Scientist: The target is the tRNA threonylcarbamoyladenosine biosynthesis protein TsaE, from Actinomycetes.

Target sequence: MKRRLETAADTQALGEEIGRTLRAGDVVILDGPLGAGKTTFTQGLARGLQVKGKITSPTFVIAREHRSLVGGPPLIHIDAYRLLDQEGDPFGALDSLDLDSEIDDAVLVAEWGGGLVERIADRHLHVTFDRETAVQEDPTSEARYITWEWVD

Starting binder: SNPPPTEAERRVIRMAALLDEIVERAKILLGGSEKGRRKGEKLEKLNEEYKEEIEELVEELKNAPAAERPKIVKEIKKVLKEFKKEAKKILAAN

Backbone model:
């Protein structure tokens, strides 16, 4: 699936639409550069899942848990890029196991998987954020192209 | 007969299977300097030591009745956490 999204509100709306389809045990990998709309999309996912709390990029925290307001699965939000002051720390993938059994009962969203976090799940939803195409079409554009697909 | 692994158990098994790649990626980040090479060698030795224990636990997990599996999963997670802690000490050393 692919969609051109004109505004941050459109990005949140897509996140919300997708969030309504997610179930306990689902893993979502957000792939794109800083500022591409990953946190905005996650704010949408959180609304679709109906979870509590403000969605911000985890700073100095490996993961944040947002419990359900309606008895559904919680959202666990990981920002693996922020585990190092460089490109992803490969030992950071082991942090997904520190969350005990909550991962089975939760929706996991990682703002970067590094090719490691993806490989521990049976399947994942891969979401790709592309700012470059829209900027090439119109340099004044704030649009994003977002692609999402289940990967087994 | 033992049931097949749960999704949580498969995640632990898969993470354990990624240790060699995790160490290789760390070695790439450390680079080719003398200091980086020495740290890389320490990481490889650490991986060999931990991997033997972890592989035994994974085999035990695969062969265990369902009632015993949560305890084995906790032990694998503990050993992986200890591995990460020791690896980060190597990375941080002067």
């Amino acid at each position: 699936m692919k969609r051109r999204l004109e505004t941050a509100a459109d990005t949140q709306a897509l996140g919300e639409e997708i969030g309504r389809t997610l179930r306990a045990g689902d893993v979502v990998i957000l792939d794109g550069p800083l500022g591409a709309g990953k946190t905005t999309f996650t704010q949408g996912l959180a609304r679709g899942l109906q979870v509590k709390g403000k969605i911000t990029s985890p700073t100095f925290v490996i993961a944040r848990e947002h419990r359900s307001l309606v008895g559904g699965p919680p959202l666990i939000h990981i920002d693996a890029y922020r585990l190092l002051d460089q490109e992803g720390d490969p030992f950071g993938a082991l942090d997904s196991l520190d969350l005990d059994s909550e991962i089975d009962d939760a929706v996991l969203v990682a703002e970067w998987g590094g090719g490691l976090v993806e490989r521990i799940a049976d399947r994942h939803l891969h979401v790709t954020f592309d700012r470059e195409t829209a900027v090439q079409e119109d340099p004044t554009s704030e649009a994003r192209y977002i692609t999402w697909e289940w990967v087994d | 007969s033992n049931p097949p692994p749960t999704e949580a158990e498969r995640r632990v098994i898969r993470m354990a299977a990624l240790l060699d790649e995790i160490v290789e990626r760390a070695k790439i980040l450390l680079g080719g300097s003398e200091k980086g090479r020495r740290k890389g060698e320490k990481l490889e030795k650490l991986n060999e030591e931990y991997k033997e224990e972890i592989e035994e636990l994974v085999e035990e997990l695969k062969n265990a009745p369902a009632a015993e599996r949560p305890k084995i999963v906790k032990e694998i997670k503990k050993v992986l956490k200890e591995f990460k802690k020791e690896a980060k000490k190597i990375l941080a050393a002067n």

All structures and binding effects here are inferred by computation rather than measured.

With the starting binder as the reference, what do p.Arg14Tyr and p.Ile22Phe do?

Colleague: The variant ranks worse. In the reference, both positions sit on helix 1. Binder Arg14 forms a salt bridge with target Asp122 and a hydrogen bond to the Ile120 backbone, while binder Ile22 nestles against target Pro90, Phe91, Leu94 and Leu116. The variant cannot be placed reliably, so lost charge and added bulk are only possible causes.

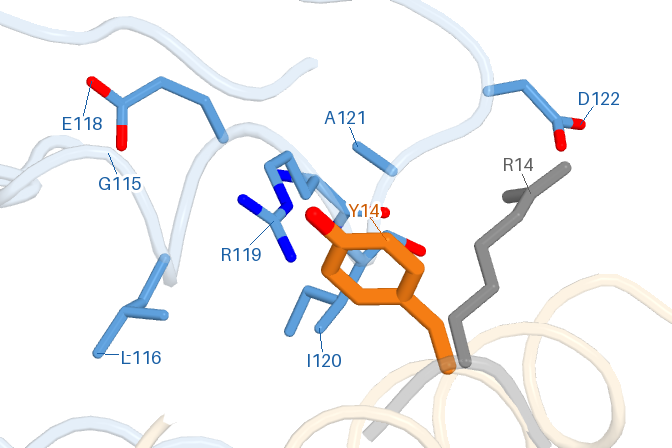
The edit p.Arg14Tyr is overlaid on the reference pose, with the old side chain gray, the new one orange, and target residues including Ile120 and Asp122 blue. In every panel, a dashed line is a polar contact in that particular model; the text follows the consensus of the predictions, so the two can differ.

Scientist: What about p.Ile22Gly alone?

Colleague: It is predicted to weaken binding, and its pose is uncertain. Glycine removes the side chain covering that hydrophobic target patch and may also loosen the helix.

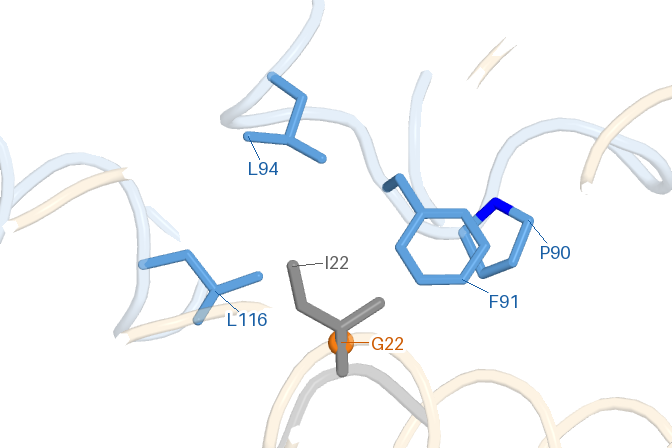
The edit p.Ile22Gly is shown with target Pro90, Phe91, Leu94 and Leu116.

Scientist: And p.Lys77Arg, on helix 3?

Colleague: The modelled interaction gets stronger, making this the reference. The lysine only grazes target Leu97, Asp100 and Ser101. Arginine rests against target Leu97 and Glu102 and forms salt bridges with Glu102 and Asp104. Its broad, charged tip probably reaches this acidic stretch more easily.

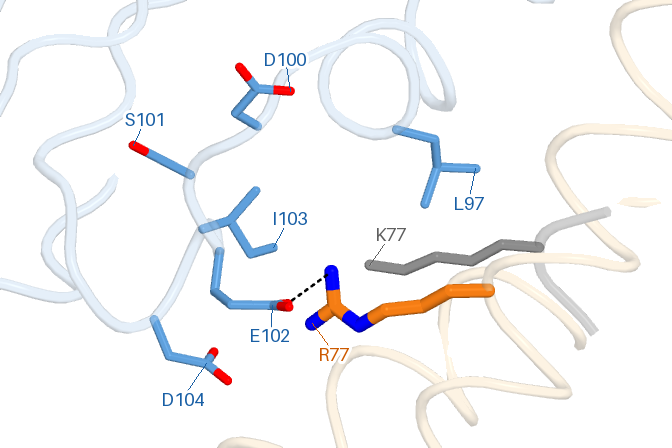
The edit p.Lys77Arg is shown with target Leu97, Glu102 and Asp104.

Scientist: How does p.Lys81Val fare, one turn along?

Colleague: It is expected to be a weaker binder. Both side chains touch target Leu97, and although binder Arg11 loses contact with target Ala121, the contacts offer no clear explanation. Valine's poor fit to helices may contribute.

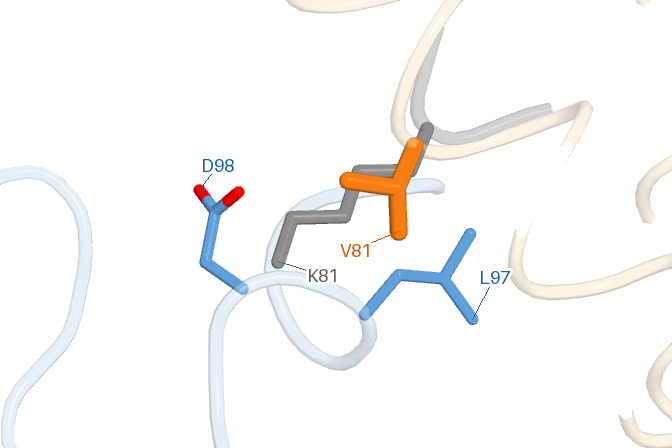
The edit p.Lys81Val is shown with target Leu97 and Asp98.

Scientist: What happens with p.Glu7Lys and p.Glu21Ser, on helix 1?

Colleague: The pair ranks worse. Binder Lys7 removes a like charge near target Asp122 but hardly engages the target. Binder Glu21 lies against target Leu116 and pairs with Arg119, whereas serine offers just a hydrogen bond to that arginine. Losing the salt bridge may hurt, but the pose also shifts and neither edit is isolated.

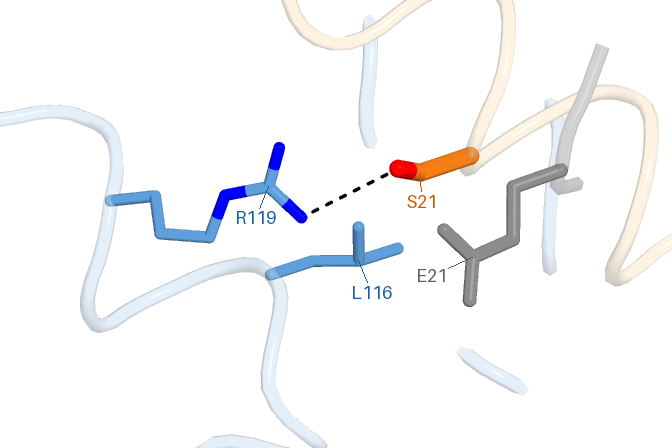
The edit p.Glu21Ser is shown with target Leu116 and Arg119.

Scientist: What does p.Arg11Gly do?

Colleague: The modelled interaction gets much weaker. From helix 1, binder Arg11 hydrogen-bonds to the backbone of target Gly25 and lies against Ile103, Asp104, Ile120 and Ala121. Its long stem and polar tip seem suited to that mixed surface. Glycine supplies neither, and no dependable pose emerges.

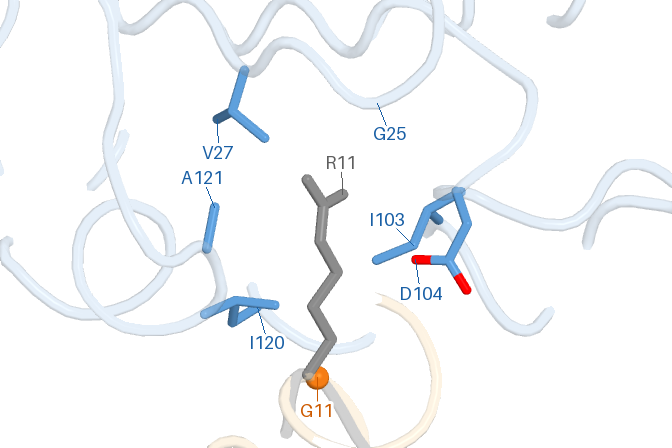
The edit p.Arg11Gly is overlaid on the reference pose beside target Gly25, Ile103, Asp104 and Ile120.

Scientist: And p.Arg11Asn, p.Glu21Tyr and p.Phe83Tyr together?

Colleague: They rank far worse, with the binder's placement unresolved. Asparagine lacks the reach and charge of binder Arg11, and Tyr21 cannot form a salt bridge with target Arg119. On helix 3, position 83 gains a hydroxyl on a ring that meets target Phe91 in the reference. Any of these could contribute.

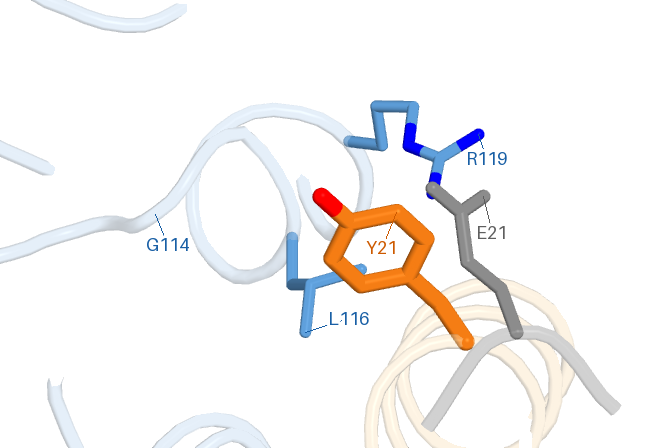
The edit p.Glu21Tyr is overlaid on the reference pose beside target Gly114, Leu116 and Arg119.

Scientist: How about p.Arg14Leu with p.Lys81Trp?

Colleague: That variant is expected to be a much weaker binder. Leucine cannot reproduce binder Arg14's salt bridge to target Asp122 or its hydrogen bonds to the Ile120 and Ala121 backbone. Tryptophan adds bulk where binder Lys81 meets target Leu97. Without a trustworthy pose, either explanation is tentative.

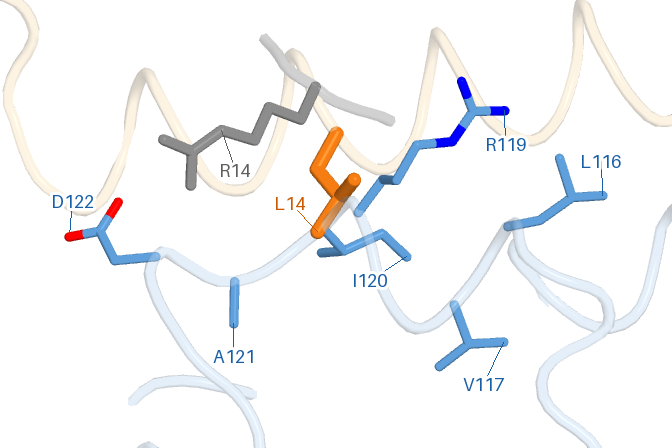
The edit p.Arg14Leu is overlaid on the reference pose beside target Ile120, Ala121 and Asp122.

Scientist: What comes of p.Glu21Gln and p.Lys84Glu?

Colleague: They are predicted to weaken binding greatly. Binder Lys84, on helix 3, leans on target Leu94 and pairs with Asp95 and Asp98, which would probably repel glutamate. Glutamine also removes the charge facing target Arg119. This reasoning rests on the reference, since the variant's pose is unreliable.

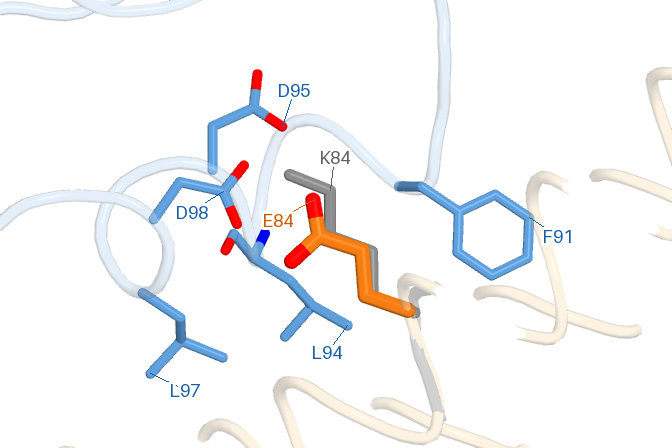
The edit p.Lys84Glu is overlaid on the reference pose beside target Leu94, Asp95 and Asp98.

Scientist: And p.Glu21Ile with p.Lys84Arg?

Colleague: This ranks far worse too, with no settled pose. Arginine keeps the positive charge for target Asp95 and Asp98, while isoleucine cannot pair with target Arg119. That casts suspicion on losing binder Glu21, though arginine's different shape could also fit poorly at 84.

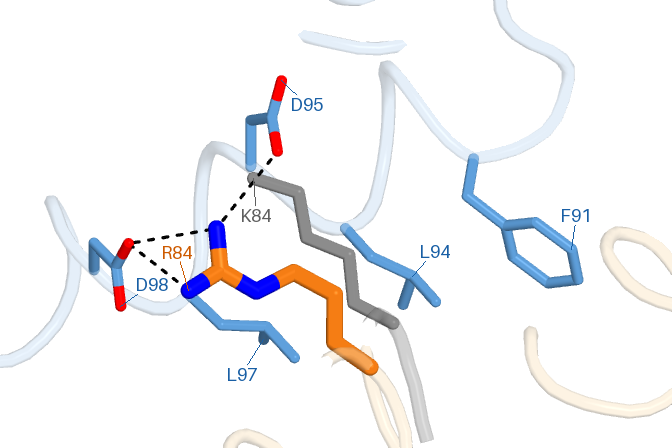
The edit p.Lys84Arg is shown with target Leu94, Asp95 and Asp98.

Scientist: What about p.Ala8Lys on helix 1 and p.Leu91Val on helix 3?

Colleague: The pair is predicted to strengthen binding, and both edits join the reference. Binder Lys8 keeps alanine's contact with target Asp104 and brings a complementary charge. Binder Val91 retains target Phe91 and adds Pro90. The pose shifts, bringing binder Met15 against target Leu99 and Asp100, while binder Arg11 leaves target Gly25. Either edit could drive the gain.

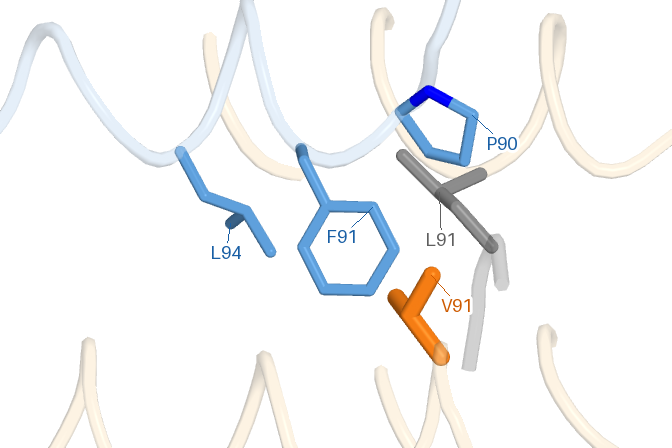
The edit p.Leu91Val is shown with target Pro90, Phe91 and Leu94.

Scientist: How do p.Glu7Ala, p.Arg25Tyr and p.Ala26Val fare, all on helix 1?

Colleague: The variant ranks better and becomes the reference. Binder Ala7 gives up a salt bridge to target Arg23 but removes a like charge near Asp122. Binder Arg25 touches target Leu116 and hydrogen-bonds to the Gly114 backbone, close to positive Arg119; tyrosine instead lies against target Leu83, Leu84 and Ala93. Binder Val26 offers target Leu94 a larger hydrophobic partner than alanine. Reduced repulsion or improved packing could explain the result.

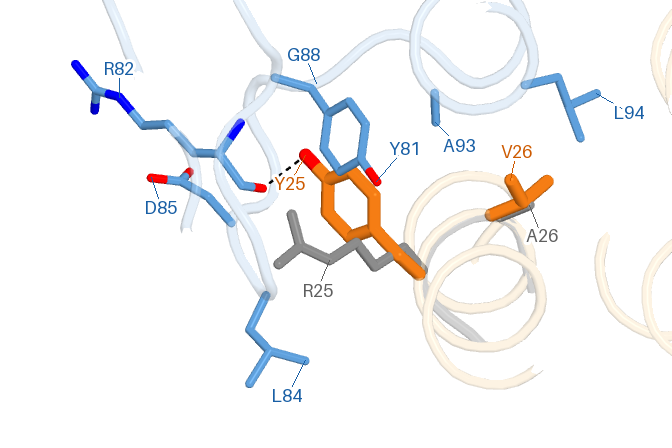
The edits p.Arg25Tyr and p.Ala26Val are shown with target Leu84, Ala93 and Leu94.

Scientist: What do p.Arg14Ser and p.Lys88Glu do?

Colleague: The modelled interaction gets far weaker, and the pose is in doubt. Serine is short and neutral, unable to replace binder Arg14's bridge to target Asp122. Binder Lys88, on helix 3, contacts target Phe91 and Leu94 and pairs with Asp95, where glutamate would probably be repelled. Charge matching may thus suffer on both helices.

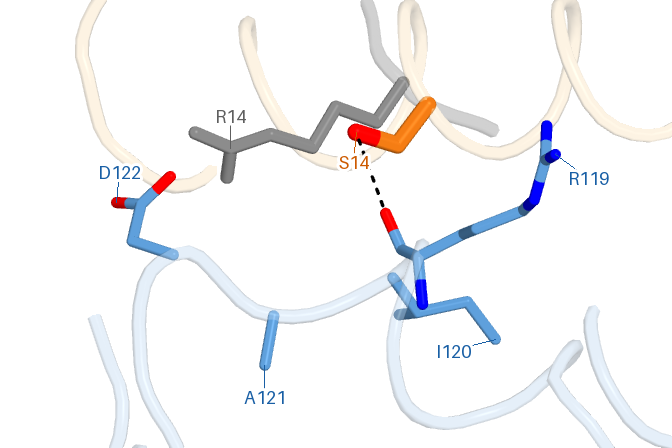
The edit p.Arg14Ser is shown with target Ile120, Ala121 and Asp122.

Scientist: And p.Leu19Lys with p.Tyr25Arg, on helix 1?

Colleague: This is expected to be a stronger binder and takes over as the reference. Binder Lys19 touches target Leu97 as leucine does, plausibly through its hydrocarbon stem. Restored Arg25 trades tyrosine's contacts for target Leu116 and the Gly114 backbone hydrogen bond. So tyrosine may not be responsible for the earlier gain, although no variant isolates position 25.

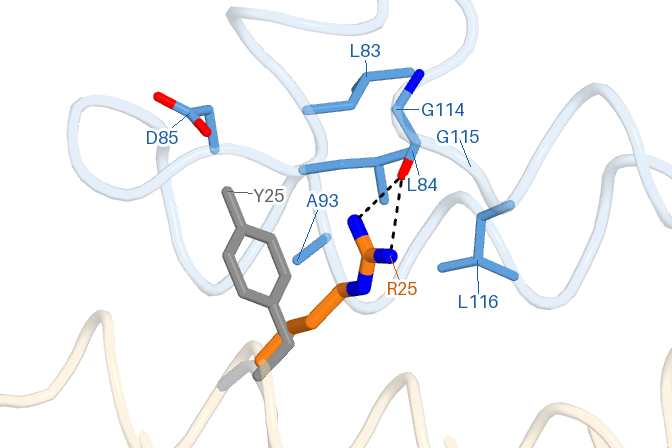
The edit p.Tyr25Arg is shown with target Leu83, Leu84, Ala93, Gly114 and Leu116.

Scientist: What happens with p.Leu18Trp, on the same helix?

Colleague: It ranks worse. Binder Leu18 only skims the target, whereas tryptophan hydrogen-bonds to target Ser96 and presses against Leu99, Leu116, Val117 and Ile120. However, binder Met15 loses target Ser96 and Leu99, and binder Lys19 loses target Leu97. The large ring may gain its contacts at its neighbours' expense.

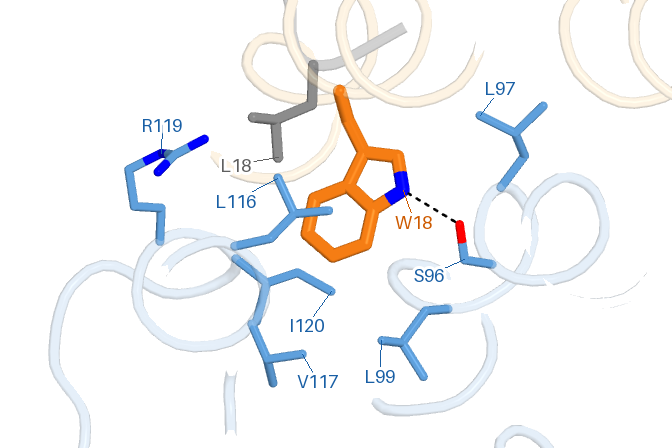
The edit p.Leu18Trp is shown with target Ser96, Leu99, Leu116, Val117 and Ile120.

Scientist: Which design is best overall?

Colleague: The one carrying p.Glu7Ala, p.Ala8Lys, p.Leu19Lys, p.Ala26Val, p.Lys77Arg and p.Leu91Val. It ranks far better than the start, and its interface is predicted with confidence.

Final binder: SNPPPTAKERRVIRMAALKDEIVERVKILLGGSEKGRRKGEKLEKLNEEYKEEIEELVEELKNAPAAERPKIVKEIRKVLKEFKKEAKKIVAAN

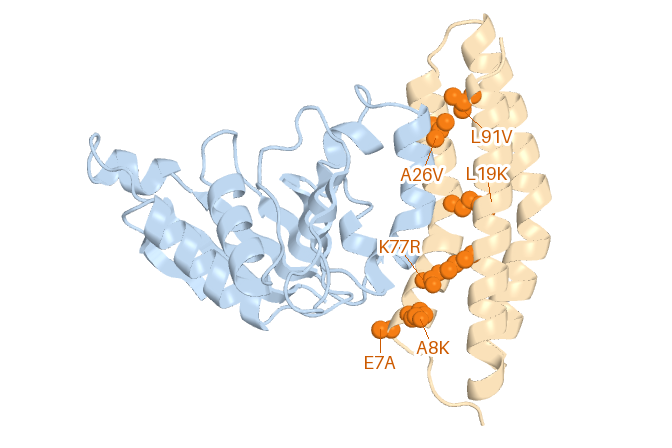
The final complex shows the target in pale blue and the binder in pale orange, with side chains that differ from the start as orange spheres.

Scientist: What does this target want from a binder?

Colleague: The predictions favor positive side chains on helices 1 and 3 facing the target's acidic residues. Binder Lys8, Arg11 and Arg77 pair with target Asp104, and Arg77 also reaches target Asp100. Binder Arg10 and Arg14 pair with target Asp122, while binder Lys84 and Lys88 meet target Asp95. Single edits support arginine at 11 and 77 most directly. Binder position 21 appears to prefer glutamate, opposite target Arg119, though that evidence comes from combined edits.

They also favor moderately sized hydrophobic side chains, with binder Met15, Ile22, Val26 and Val91 covering a target surface that includes Pro90, Phe91, Leu94, Leu97, Leu116 and Ile120. They disfavor glycine at binder positions 11 and 22, valine at 81 and, less directly, replacing Arg14 or putting acids at 84 and 88. Tryptophan at 18 is disfavored too, despite the contacts it adds.